# Designing a minibinder for a DUF4351 domain-containing protein

The target is a DUF4351 domain-containing protein from Okeania sp. KiyG1.

Target sequence: MEFLSTIEELAIERGQKIGQEIGQEIGAKANCRQNILDLLEKRFNSLPETLIKAINEINDLALLKRLLLETITVNSVAEFEELIKDDSFREN

Starting binder: SPPETPEEILERRRRRVASEIERLEREGPEASLRSYEDAAASLRAEFEREVAPYLEGGSPDAERFAEHAENLAENLVDALLELGRERNR

In silico complex, binder last:
């Protein structure tokens, strides 16, 4: 059995780590979207289809986490919709 | 009294997280990153205790509830920690 060179071993380990991190990030986004939708639906019974689509189109995990916290504190679906449209909220 | 439904447990969790956010907001600039970390740790421990009986029960329905509840709890706790980091930059 031949040993891989140090550079080849580092490249293989890096590729495996990157692939694992991509999979974890995709899963984290999907889970967070589902948490947002579940909480909103439980609190407000029904959601506009446009809101569901907007949430499913968000690919920024940090934004999804901020929105998840907002599902806890908002008092209406309309209030939540205003946050999604707010450029300042989306940038921070 | 009757045991809590999964829906009642989720609503109580929402109110607990909202309460911690309100408390941290009332502290304002005095709320440090440590304050957010302590709140997150307390919520995590509380939520883990809530799901433990369902994990130990062994029914497929109980396990699905526990998995969902743990995922939600982790996301909420992570989000609270990130908020704390953002406000303490």
């Amino acid at each position: 059995m031949e040993f891989l060179s140090t550079i080849e071993e580092l490249a293989i380990e890096r590729g495996q780590k990157i692939g694992q991190e991509i999979g974890q990030e995709i899963g984290a986004k999907a889970n967070c979207r589902q948490n947002i939708l579940d909480l909103l639906e439980k609190r407000f019974n029904s959601l506009p289809e446009t809101l569901i689509k907007a949430i499913n189109e968000i690919n920024d995990l940090a934004l999804l986490k901020r929105l998840l916290l907002e599902t806890i504190t908002v008092n209406s679906v309309a209030e939540f919709e205003e946050l999604i449209k707010d450029d300042s909220f989306r940038e921070n | 009294s009757p045991p809590e439904t999964p829906e009642e447990i989720l609503e109580r969790r929402r109110r607990r997280v909202a309460s911690e956010i309100e408390r941290l907001e009332r502290e304002g600039p005095e709320a440090s990153l440590r304050s957010y970390e302590d709140a997150a740790a307390s919520l995590r421990a509380e939520f883990e205790r809530e799901v433990a009986p369902y994990l130990e029960g062994g029914s497929p329905d109980a396990e699905r509830f526990a998995e969902h509840a743990e995922n939600l709890a982790e996301n909420l706790v992570d989000a609270l920690l990130e908020l704390g980091r953002e406000r303490n930059r």

All structures and binding outcomes here are computational predictions, and none has been measured.

## N71V/D78E/L80A/E82D

Problem: How does the binder respond to four substitutions in its helix 3?

Solution: The calculation disfavors this mutant. Neither it nor the parent sequence, here the starting binder, docks reliably, so contacts cannot explain the difference.

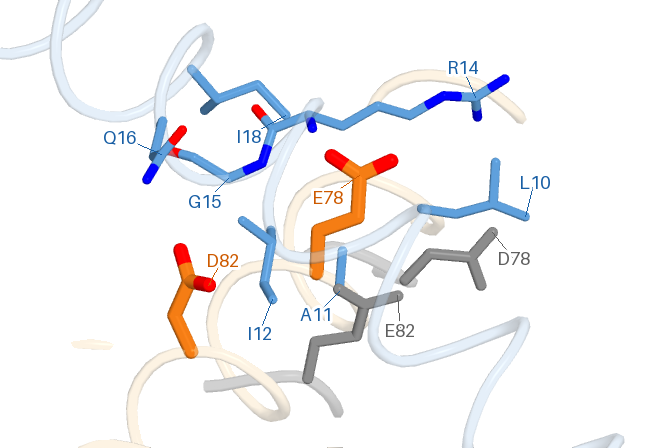
D78E and E82D near target Ile12, Arg14 and Gln16, with old side chains gray, new ones orange and target residues blue. Each close-up shows one of several predicted models, with close polar atoms joined by dashes; a bond that most other predictions lack is treated as absent in the text.

## R14S/N75Q/E82K/L83F

Problem: What if serine enters helix 1, alongside three helix 3 substitutions that include a charge reversal?

Solution: This combination is disfavored. Its placement on the target remains uncertain, and no single substitution can be blamed.

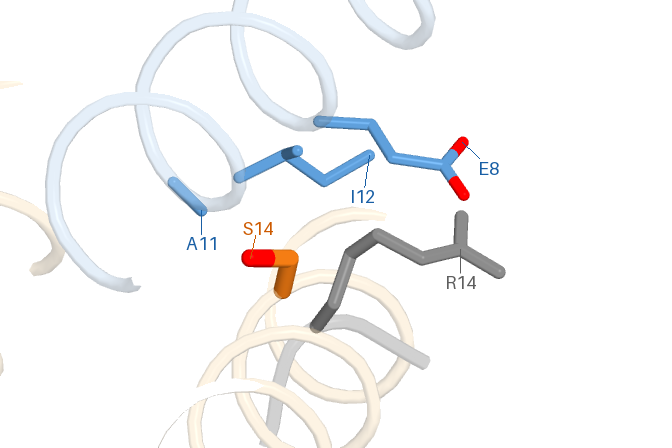
R14S with target Glu8, Ala11 and Ile12.

## R14Q/L72Q/L76Q/L80R

Problem: What happens when three helix 3 leucines turn polar and binder Arg14 loses its charge?

Solution: The calculation prefers the parent sequence. Losing leucines removes hydrophobic surface, but without a trustworthy complex the cause stays unknown.

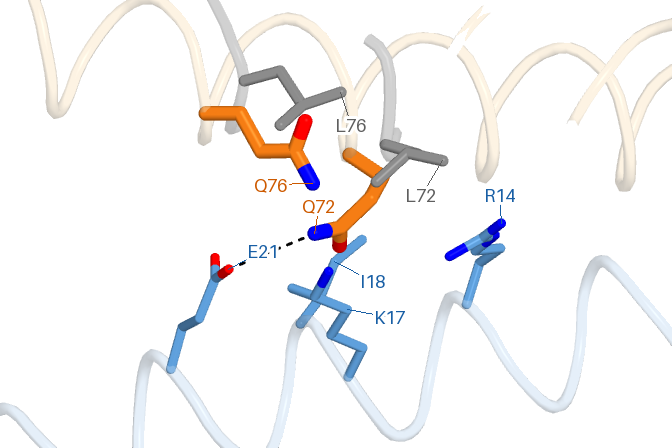
L72Q and L76Q with target Arg14, Lys17, Ile18 and Glu21.

## E7N

Problem: Does neutralizing a glutamate early in helix 1 matter?

Solution: The calculation is essentially indifferent. Docking stays unresolved, and the parent sequence is kept.

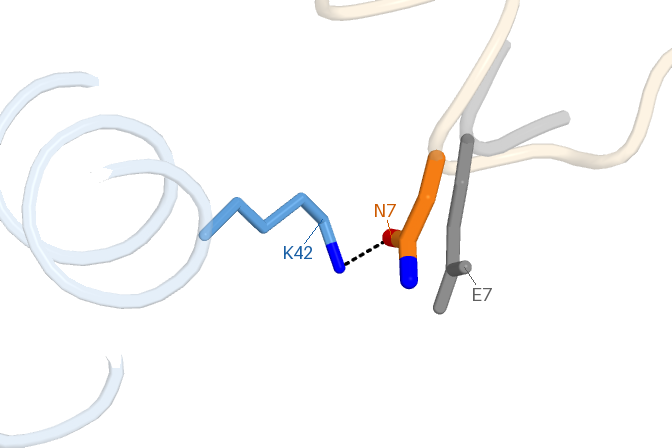
E7N with target Lys42.

## I21L

Problem: What comes of swapping isoleucine for its isomer in helix 1?

Solution: The mutant is favored and becomes the parent sequence. A credible complex appears, with binder Leu21 grazing target Leu69 and Thr73. Leucine branches farther from the backbone and suits helices better, which may help, since such light contact explains little alone.

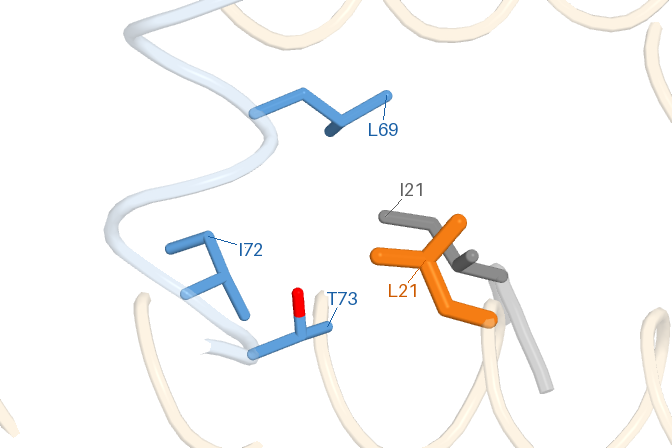
I21L with target Leu69, Ile72 and Thr73.

## L72A

Problem: What is the effect of trimming binder Leu72, in helix 3, to alanine?

Solution: The calculation strongly disfavors it. Leu72 rests against target Asn35 and Leu68, whereas the mutant has no dependable placement. In this parent sequence, a methyl group probably loses that packing without offering a polar contact in exchange.

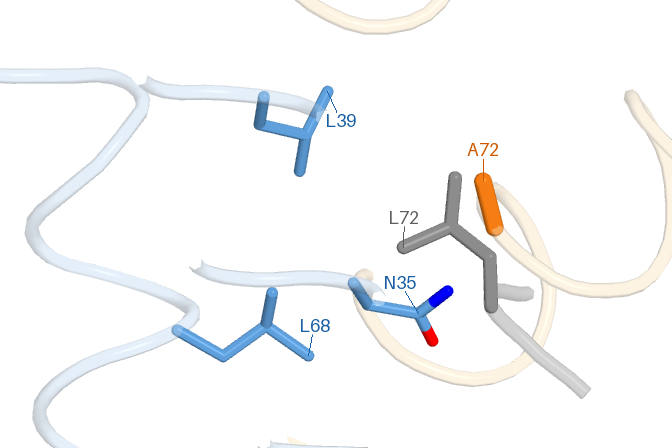
L72A with target Asn35, Leu39 and Leu68.

## A79Y

Problem: How does an aromatic ring fare at binder position 79, in helix 3?

Solution: Tyrosine is heavily disfavored. Ala79 nestles against target Lys65 and Leu69, and with tyrosine the docking becomes uncertain. The helices likely meet too closely here for a large side chain.

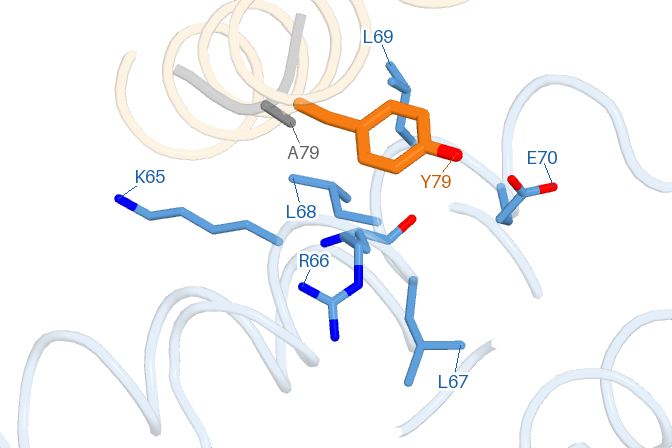
A79Y with target Lys65, Arg66, Leu68 and Leu69.

## E50N

Problem: What follows from replacing a helix 2 glutamate with asparagine?

Solution: The calculation strongly favors this mutant, which becomes the parent sequence. Neither side chain consistently touches the target, so the effect appears indirect. Elsewhere, binder Asn71 and Asn75 gain hydrogen bonds to target Asn31, and Asn75 settles against target Asn35, while binder His68 loses its hydrogen bond to target Asp38. The contacts do not reveal why this shift occurs.

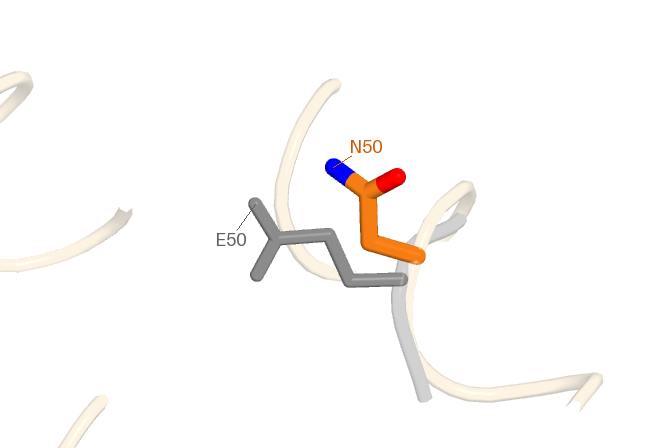
E50N, with no target residue near enough to draw.

## E86M

Problem: What if methionine replaces binder Glu86, near the end of helix 3?

Solution: The substitution is sharply disfavored. Glu86 forms a salt bridge with target Arg66, which neutral methionine cannot do. That loss plausibly explains why the complex is no longer modelled reliably.

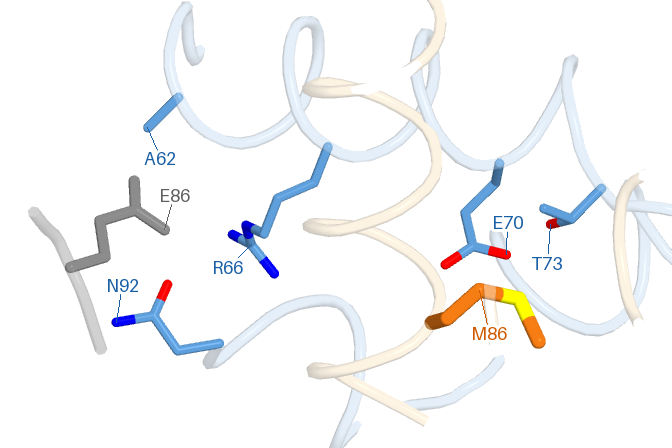
E86M with target Ala62, Arg66 and Glu70.

## R14K/A18I/A79H/L80M

Problem: How do two substitutions each in helices 1 and 3 play out?

Solution: Together they are strongly disfavored, and docking becomes doubtful. Binder Arg14 lies against target Ile72, hydrogen bonding to its backbone, and against the like-charged Arg43. Lysine keeps that charge. Binder Ala18 skims target Ile72 and Thr73, and binder Leu80 skims Leu69. Histidine may crowd position 79, though no substitution is isolated.

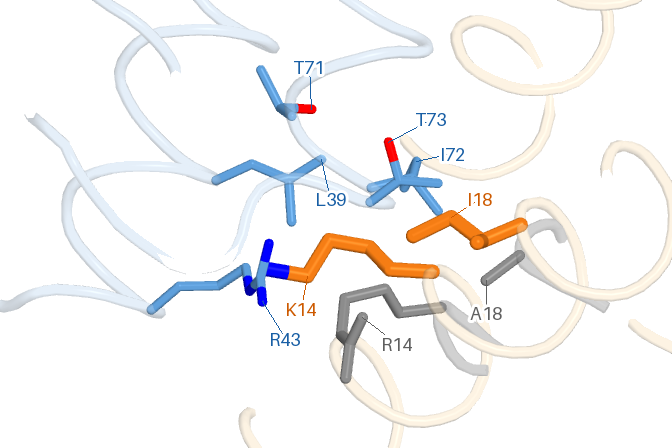
R14K and A18I with target Arg43, Ile72 and Thr73.

## R14Q/L21V/L80I/E86Y

Problem: What results from two beta-branched residues, a glutamine and a tyrosine across helices 1 and 3?

Solution: The calculation favors the parent sequence by a wide margin. The mutant, which lacks a clear placement, removes the positive charge beside target Arg43 but also the acid that pairs with Arg66. It also alters binder Leu21 and Leu80, both touching target Leu69. Any of these could contribute.

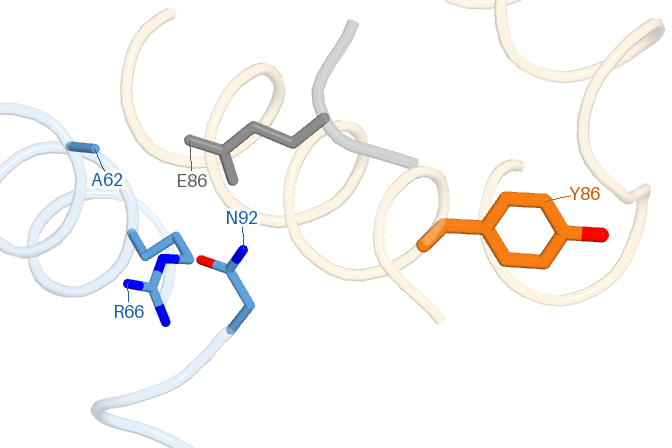
E86Y with target Ala62, Arg66 and Asn92.

## L10F/R14V/E67A/H68W

Problem: What about two aromatic and two small nonpolar residues in helices 1 and 3?

Solution: This mutant is favored and takes over as the parent sequence. Binder Leu10 meets target Lys42, while Phe10 also covers Leu39 and Arg43. Binder Val14 gives up arginine's backbone hydrogen bond but still contacts target Arg43 and Ile72, without the like charge. Binder Trp68 leans on target Asp38 and hydrogen bonds to it, where His68 has no lasting contact. Position 67 stays off the interface. Broader packing and less repulsion probably help, but the credit cannot be divided.

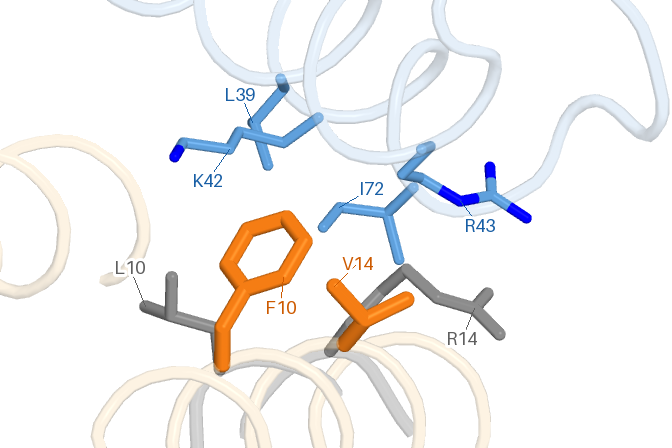
L10F and R14V with target Leu39, Lys42, Arg43 and Ile72.

## L21V/A62L/L72F/N75M

Problem: How does a set of nonpolar substitutions, one in helix 1 and three in helix 3, compare?

Solution: It is heavily disfavored, with no convincing complex. Methionine cannot reproduce binder Asn75's hydrogen bonds to target Asn31 and Asn35. Phenylalanine may crowd target Asn35 and Leu39, and valine may fall short of Leu69 and Thr73. Binder Ala62 has no steady contact to lose. These effects cannot be separated.

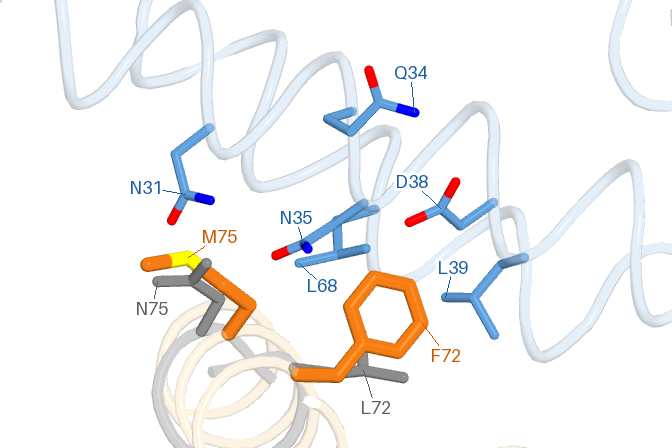
L72F and N75M with target Asn31, Asn35, Leu39 and Leu68.

## V17M/L76F/A79K/E86D

Problem: What if three side chains in helices 1 and 3 grow while an acid shortens?

Solution: The calculation strongly disfavors the mutant and cannot place it with confidence. Binder Val17 and Leu76 both touch target Ile72, so added bulk may disturb their fit. Binder Lys79 would bring length and like charge beside target Lys65, and binder Asp86 might not reach Arg66. Each is only a possible cause.

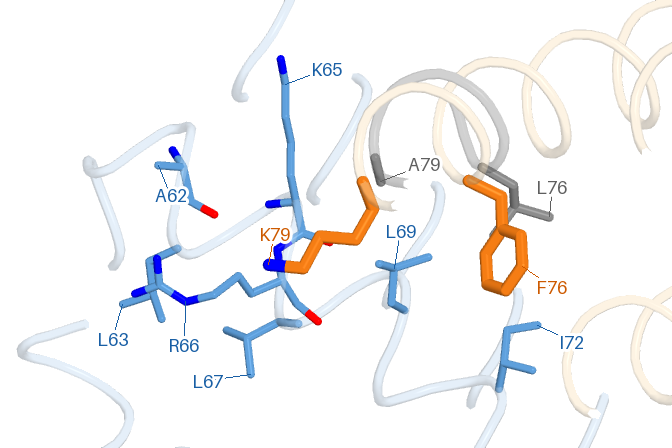
L76F and A79K with target Lys65, Leu69 and Ile72.

## L76K

Problem: How does lysine fare in place of binder Leu76, midway along helix 3?

Solution: Lysine is sharply disfavored. Leu76 sits against target Leu68 and Ile72, and the mutant loses its defined docking. This hydrophobic patch probably needs a matching nonpolar side chain and offers a charge no partner.

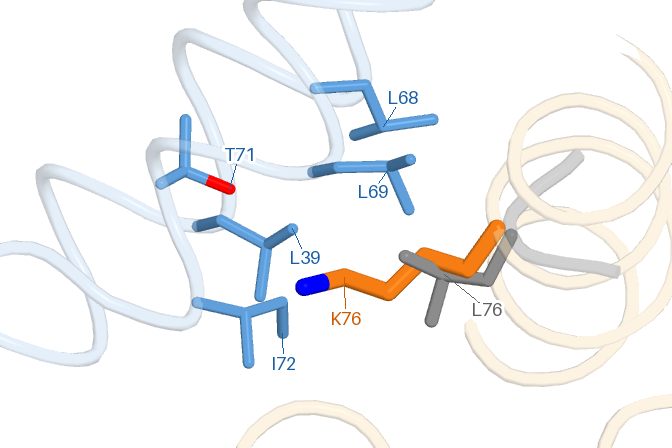
L76K with target Leu68, Leu69 and Ile72.

## L72S

Problem: What does a small polar residue do at binder position 72?

Solution: The calculation rates it about equal, and the parent sequence stays. Ser72 trades leucine's packing on target Asn35 and Leu39 for a hydrogen bond to Asn35. Binder Trp68 now reaches Leu39, while binder Asn71 loses its hydrogen bond to Asn35 and Asn75 its packing there. The hydroxyl and tryptophan may compensate, and the earlier alanine mutant has neither.

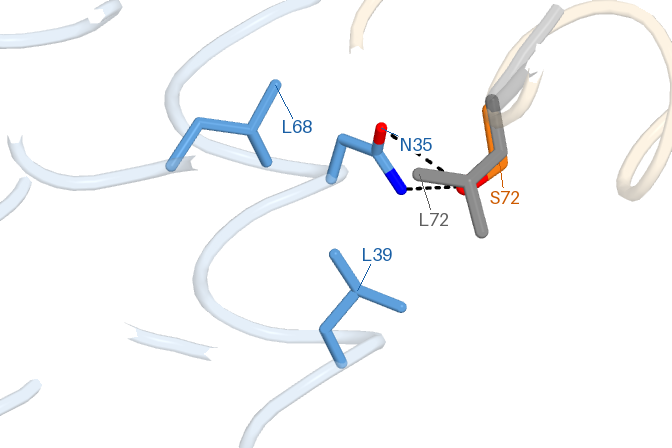
L72S with target Asn35, Leu39 and Leu68.

## A79R

Problem: What happens when arginine alone replaces binder Ala79?

Solution: The mutant is strongly disfavored, and its docking is unreliable. Arginine is long and positive where alanine fits against target Lys65 and Leu69. Since neutral tyrosine is also disfavored, size is the likelier shared cause.

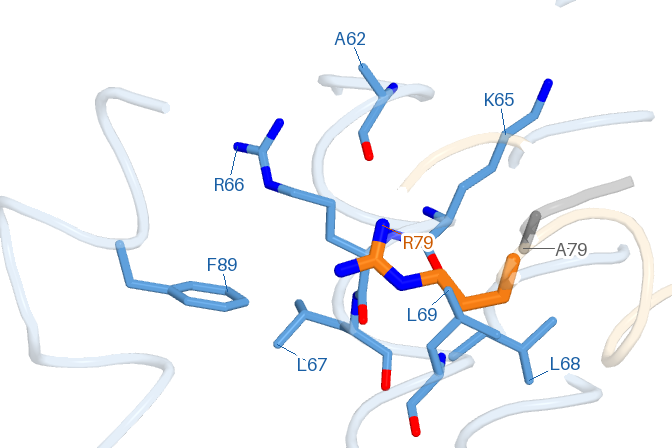
A79R with target Lys65, Arg66 and Leu69.

## L76A

Problem: What if binder position 76 stays nonpolar but shrinks?

Solution: The calculation disfavors alanine by a large margin, and the complex becomes uncertain. A methyl group probably cannot fill leucine's place against target Leu68 and Ile72. Taken with L76K, this suggests that both size and hydrophobicity matter.

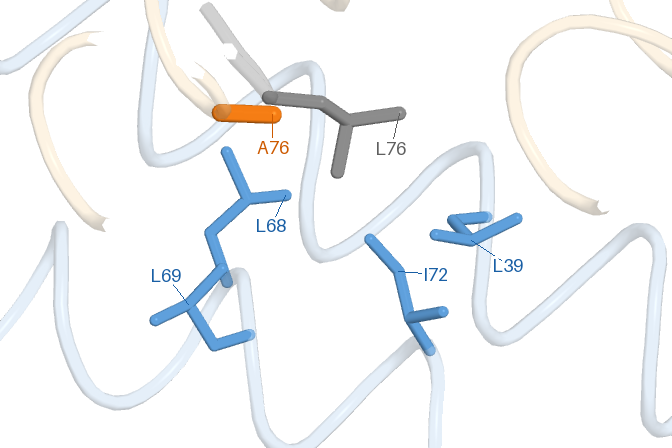
L76A with target Leu39, Leu68 and Ile72.

## What the predictions favor

The best design carries L10F/R14V/I21L/E50N/E67A/H68W. It is strongly favored over the start and has a confidently predicted interface.

Final binder: SPPETPEEIFERRVRRVASELERLEREGPEASLRSYEDAAASLRAEFERNVAPYLEGGSPDAERFAAWAENLAENLVDALLELGRERNR

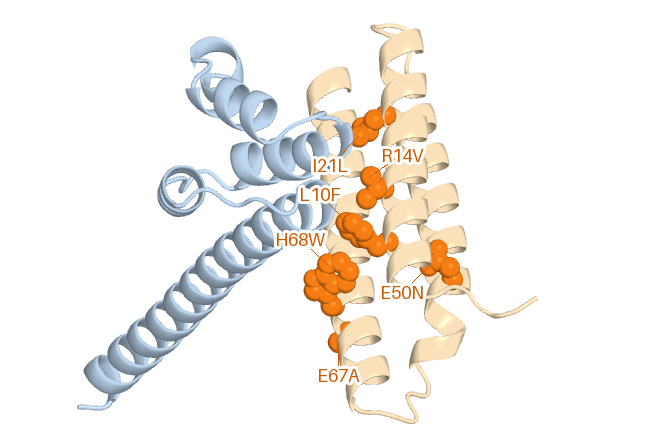
The final complex, with the target pale blue, the binder pale orange and side chains that differ from the start as orange spheres.

The predictions favor two binder helices presenting nonpolar side chains to target Leu39, Leu68, Leu69 and Ile72. Helix 1 supplies aromatic Phe10 and aliphatic Val14, Val17 and Leu21. Helix 3 supplies Leu76, Leu83 and a small Ala79. Position 72 accepts leucine or, with Trp68 present, serine.

Polar partners complete the modelled interface. Binder Asn71 and Asn75 hydrogen bond to target Asn31 and Asn35, and binder Trp68 to Asp38. Binder Asp78 and Glu86 form salt bridges with target Lys65 and Arg66, respectively, and binder Glu82 rests against Lys65. Binder Asn50 is favored despite lying off the interface.

The predictions argue against bulk at binder position 79, a charged or tiny side chain at 76, and losing the acid at 86. More tentatively, they discourage alanine at 72 and a positive charge facing target Arg43.